# Minibinder replacements against a SocA-like Panacea domain protein

The target is an antitoxin SocA-like Panacea domain-containing protein from Thermoplasmatales.

Target sequence: MSMDYERKILLIGFLKYIGFNRKKIMQEDIDNRIKVQKLVYFGKALGLPLDYDFNLYLYGPYSSGLTKDYFNISDEEWANGKIDIPANVSDLLKQLKGRDALFLEIAATLHSIKTANPDASEDLLINIVTDIKSERLNGKSEAHKYVRDTFNFLKKVKLL

Starting binder sequence: MTPKQELIKFISYVLADLNVMSLELTKELFDSLPEDATPEEVAKKIEELFGPHDQEKLKIIFETLIEAIKENNGSKDLEETFKKYLKKI

All structures and effects described here are predictions from a structural model, plausible but untested by experiment.

## N to T at position 19

Replacing N with T at binder position 19 is predicted to leave the complex about as stable as with the starting design, which remains the reference. This loop residue only grazes the target, at A116 before and N117 after, so little seems to be at stake.

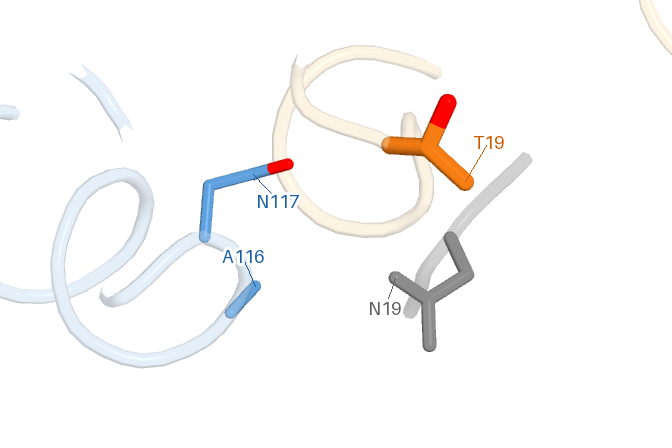
N to T at position 19 beside target A116 and N117, with the old side chain gray, the new one orange and target residues blue. Only one of the repeated predictions is pictured each time, with dashes for its possible hydrogen bonds; the text counts only contacts that most of the models share.

## F to H at position 30

The mutant with F to H at position 30 is predicted to destabilize the complex greatly. In the reference, F30 on the binder's second helix rests against target D131. With the smaller, more polar H ring, no reliable binding pose emerges, suggesting that the phenyl ring is hard to substitute.

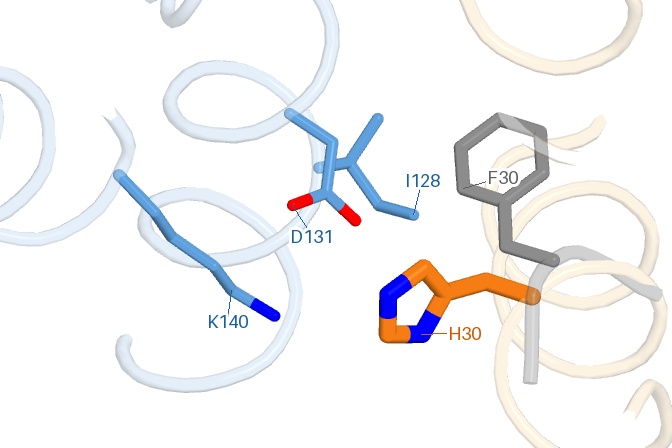
F to H at position 30, with target I128, D131 and K140.

## E to D at position 24, K to E at position 27

Together, E to D at position 24 and K to E at position 27 are predicted to destabilize the complex. The shorter D24 hardly reaches target L124, which E24 lies against. E27 keeps its own contact with L124 and hydrogen-bonds to target N127, but gives up the packing on I128 and the salt bridge to D131 that K27 provides. Either replacement could be responsible, and neither is kept.

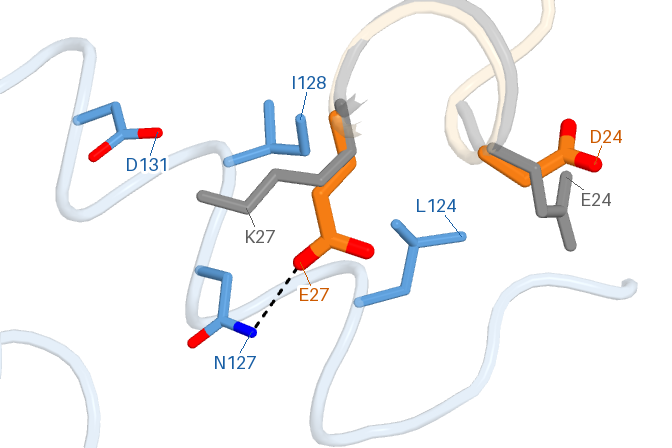
E to D at position 24 and K to E at position 27, with target L124, N127, I128 and D131.

## F to N at position 30

A large destabilization is predicted for F to N at position 30. The ring's contact with target D131 gives way to a small polar amide, and again the binder has no dependable pose. Both H and N point to a need for nonpolar bulk here.

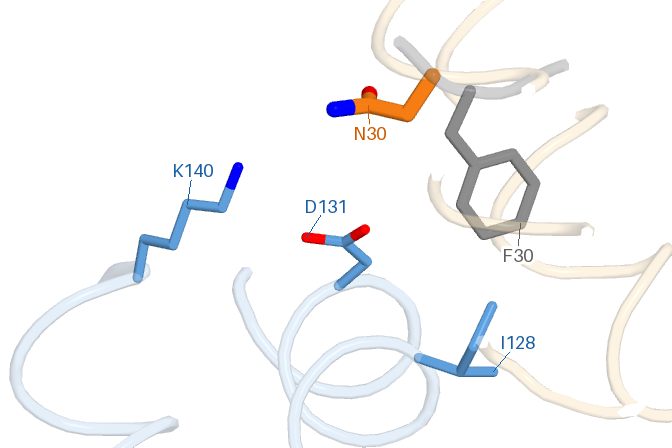
F to N at position 30, laid onto the reference pose, with target I128, D131 and K140.

## S to V at position 12

Replacing S with V at position 12, in the binder's first helix, is predicted to stabilize the complex. S12 contacts target L56, whereas V12 reaches both L56 and I132. A branched nonpolar side chain probably suits the space between these hydrophobic residues better than a hydroxyl does. This mutant becomes the reference.

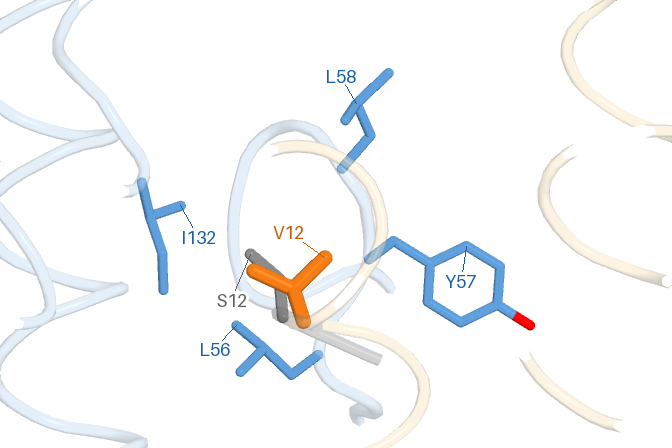
S to V at position 12, with target L56, Y57, L58 and I132.

## L to Y at position 23

L to Y at position 23 is predicted to destabilize the complex severely. From the second helix, L23 nestles against target I113, N117 and L124. The Y mutant cannot be placed with confidence, perhaps because this mostly nonpolar site cannot accommodate a longer side chain with a polar tip.

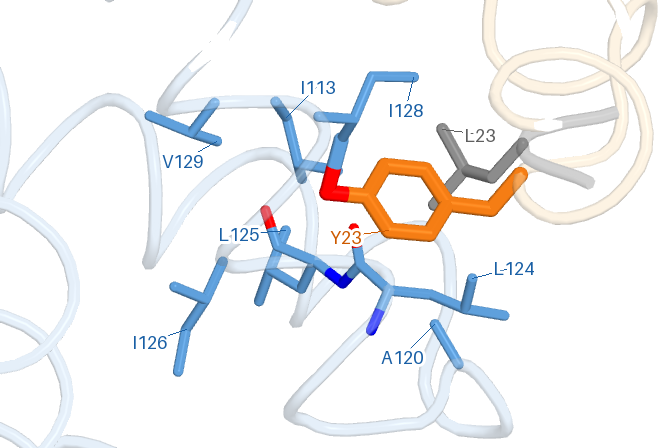
L to Y at position 23, with nearby target residues including I113, A120, L124 and I128.

## V to T at position 20, M to E at position 21

The pair V to T at position 20 and M to E at position 21 is predicted to stabilize the complex. Neither original residue holds a steady contact with the target. T20 now makes a backbone hydrogen bond to target N117 and sits against D119 and A120, while E21 still has no lasting partner. Binder L23 gains target I128, though binder L18 and T26 lose A116 and I128, respectively.

A small polar residue plausibly suits this polar target loop, but the two replacements are not tested apart. Both enter the reference.

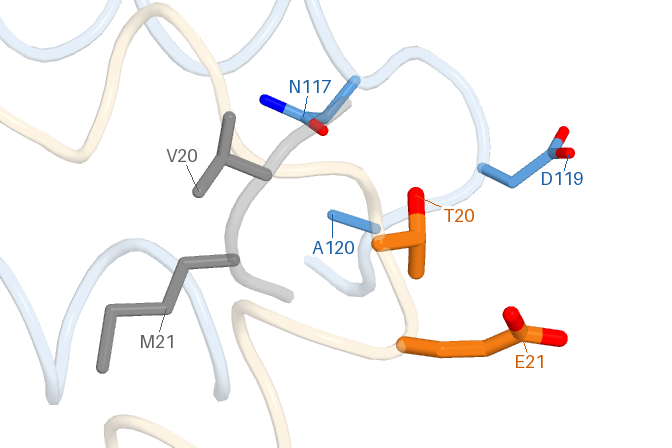
V to T at position 20 and M to E at position 21, with the old binder laid onto the new pose beside target N117, D119 and A120.

## K to R at position 27

With K to R at position 27, the complex is predicted to be destabilized. Like K27, R27 lies along target L124, N127 and I128, forms a salt bridge with D131 and sits near the positive K140. Elsewhere, binder L15 replaces I11 against target I132, and binder L18 gains a backbone hydrogen bond to N117. These contacts do not explain the loss, but keeping the charge is evidently not enough.

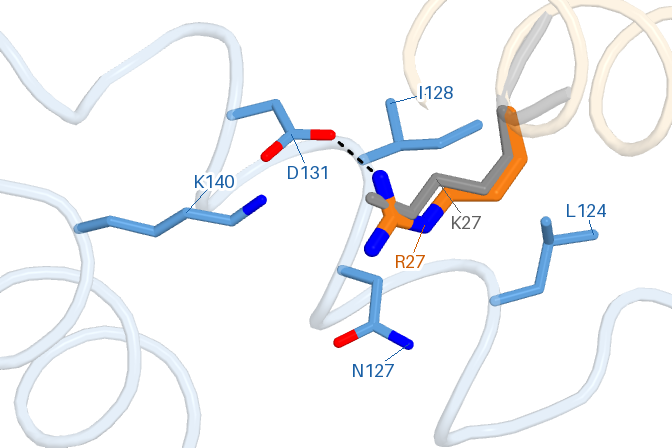
K to R at position 27, with target L124, N127, I128, D131 and K140.

## I to V at position 11, L to R at position 23

Combining I to V at position 11 with L to R at position 23 is predicted to destabilize the complex strongly. In the reference, I11 touches target I132, and L23 is surrounded by I113, N117, L124 and I128. The mutant has no credible pose. A long, charged R would fit L23's site poorly, in line with the Y result, although shortening I11 may contribute.

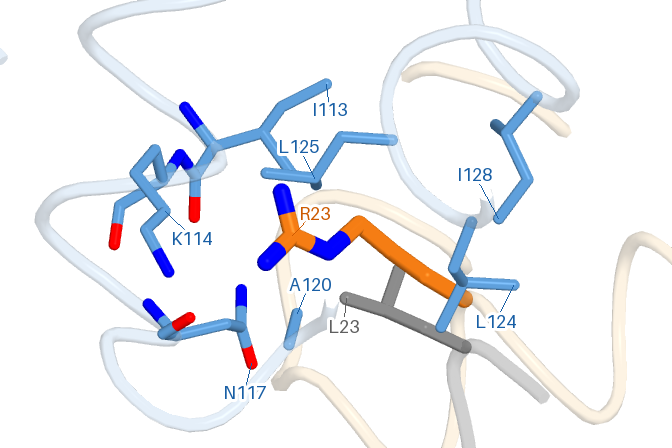
L to R at position 23, laid onto the reference pose, with target residues including I113, N117, L124 and I128.

## Y to F at position 13, K to F at position 27

The prediction for Y to F at position 13 with K to F at position 27 is a much less stable complex. F13 preserves the packing of Y13 on target Y57 and L58. F27 still meets target N127 and I128, but loses L124 and cannot form the salt bridge to D131. The visible losses are at position 27, though an effect of removing the Y13 hydroxyl cannot be excluded.

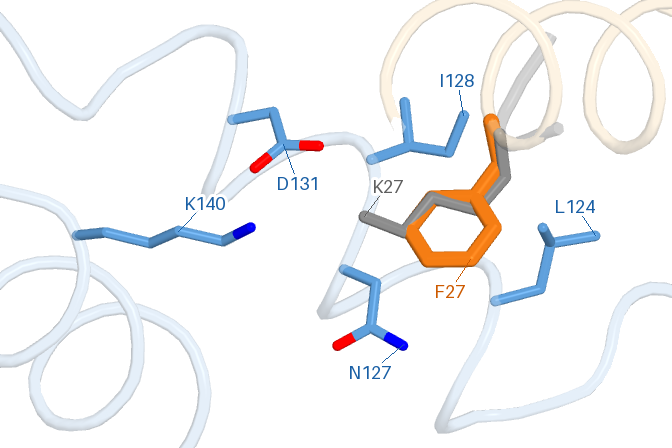
K to F at position 27, with target L124, N127, I128, D131 and K140.

## L to F at position 15, K to D at position 27

L to F at position 15 plus K to D at position 27 is predicted to destabilize the complex considerably. F15 presses on target L56, I113, I128 and I132, which L15 only skims, while binder I11 and L23 lose I132 and I113, respectively. D27 packs only against target L124 and puts a negative charge beside D131 in place of the salt bridge. That repulsion may outweigh the added packing, or the larger F15 may itself crowd its neighbors.

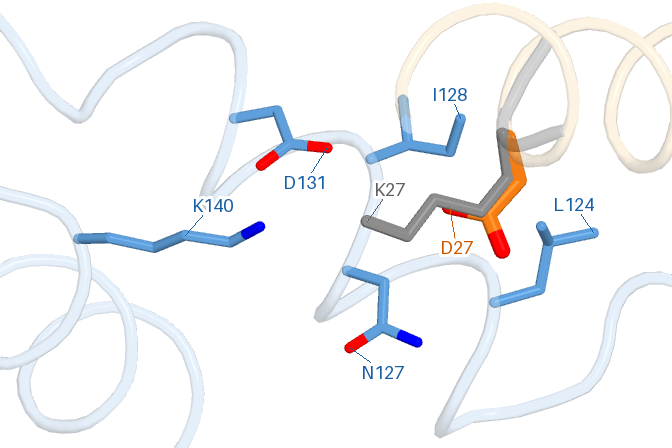
K to D at position 27, with target L124, N127, I128, D131 and K140.

## M to R at position 1, F to Y at position 30

The mutant carrying M to R at position 1 and F to Y at position 30 is predicted to destabilize the complex sharply. R1 forms a salt bridge with target E135, which M1 merely brushes, and Y30 rests on D131 as F30 does. The contacts offer no explanation. Given the H and N results, added polarity at position 30 is a suspect, but R1 is not ruled out.

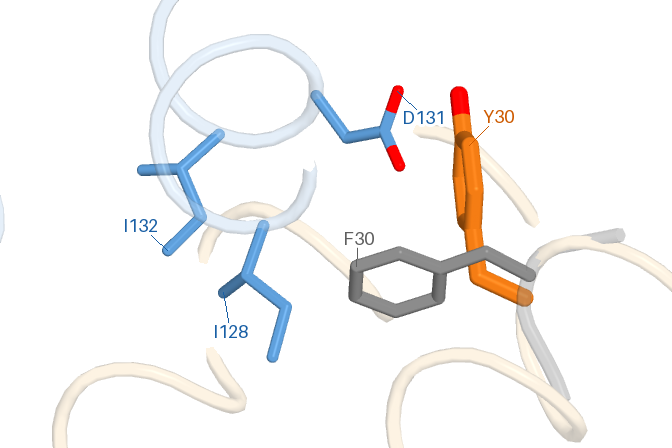
F to Y at position 30, with target I128, D131 and I132.

## I to K at position 8, L to F at position 18

I to K at position 8 together with L to F at position 18 is predicted to stabilize the complex. In the first helix, I8 lies against target D131 and I132. K8 gives up I132 but adds a salt bridge to D131, and neighboring binder K9 gains one to target E135. In the loop, F18 makes a backbone hydrogen bond to target N117, which L18 scarcely contacts. Packing also shifts: binder L15 takes over target I132 from I11, and T26 takes over I128 from L23 and K27.

Better charge pairing with the acidic target helix is a plausible cause, though the replacements are not separated. Both pass into the reference.

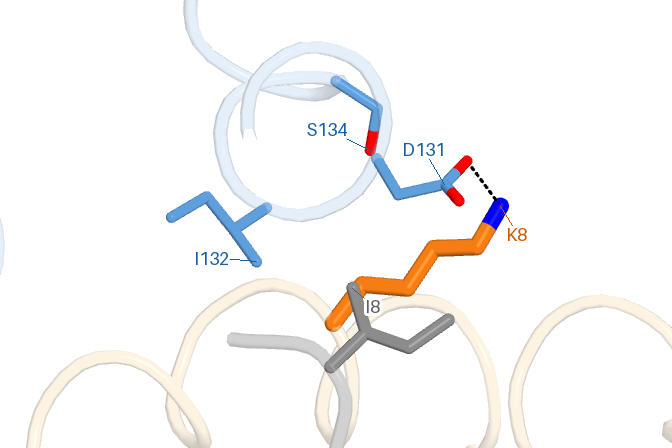
I to K at position 8, with target D131, I132 and S134.

## M to K at position 1, K to R at position 8

Destabilization is predicted for M to K at position 1 combined with K to R at position 8. K1 turns a faint contact with target E135 into a salt bridge. R8 still lies against target D131 but no longer forms a salt bridge with it. The bridge from position 8 may be worth more than one from the binder's terminus, although neither replacement is tested alone.

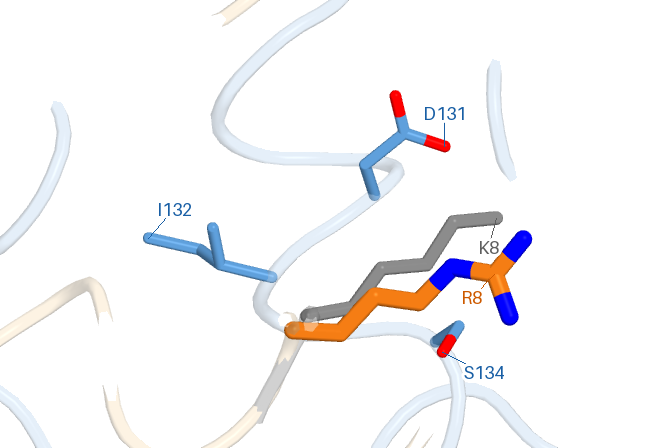
K to R at position 8, with target D131, I132 and S134.

## K to F at position 8

On its own, K to F at position 8 is predicted to destabilize the complex. F8 keeps the packing on target D131 without the salt bridge. The bridge from binder K9 to target E135 also disappears, as does the contact of binder V12 with I132, although binder I11 and L23 regain I132 and I128. As with R8, the result suggests that pairing with D131 matters more than simply touching it.

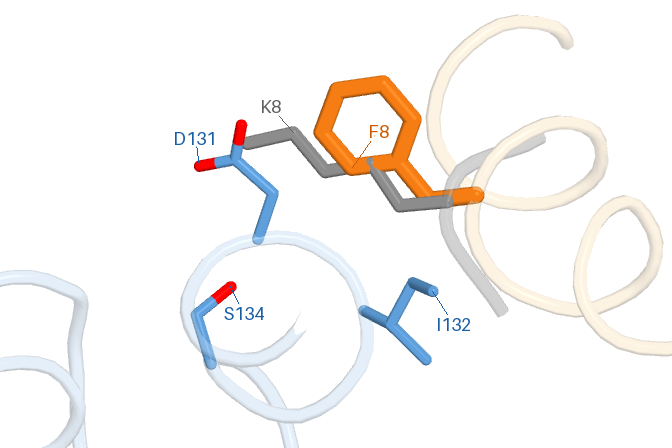
K to F at position 8, with target D131, I132 and S134.

## The final design

The best design carries I to K at position 8, S to V at position 12, L to F at position 18, V to T at position 20 and M to E at position 21. Its interface is modelled with confidence, and its complex is predicted to be far more stable than the starting one.

Final binder sequence: MTPKQELKKFIVYVLADFNTESLELTKELFDSLPEDATPEEVAKKIEELFGPHDQEKLKIIFETLIEAIKENNGSKDLEETFKKYLKKI

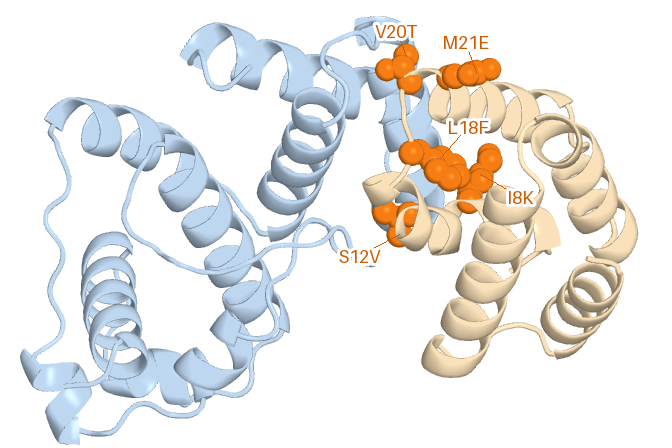
The whole final complex, with the target pale blue, the binder pale orange and side chains that differ from the start as orange spheres.

## What this target wants from a binder

The predictions favor a first helix that covers the target's L56 to L58 loop with binder K9, F10, V12 and Y13. A nonpolar V at position 12 also reaches target I132, alongside binder L15. K at positions 8 and 9 pairs with the acidic target residues D131 and E135.

Around target N117, the favored design makes backbone hydrogen bonds from F18 and T20, with the small polar T20 also meeting target A120. Further along the second helix, the predictions favor a compact aliphatic L23 against target I113 and N117, and a plain phenyl ring at position 30 against D131 and I132. They also favor K at position 27, even though in the final design it lies along target L124 and N127 and K8 supplies the salt bridge to D131.

The predictions argue against long side chains with polar tips at position 23, polar groups at position 30, and acidic or aromatic residues at position 27, although some of this evidence comes from paired replacements. R is not a safe stand-in for K, and neither mutant with a new salt bridge from position 1 is predicted to stabilize the complex.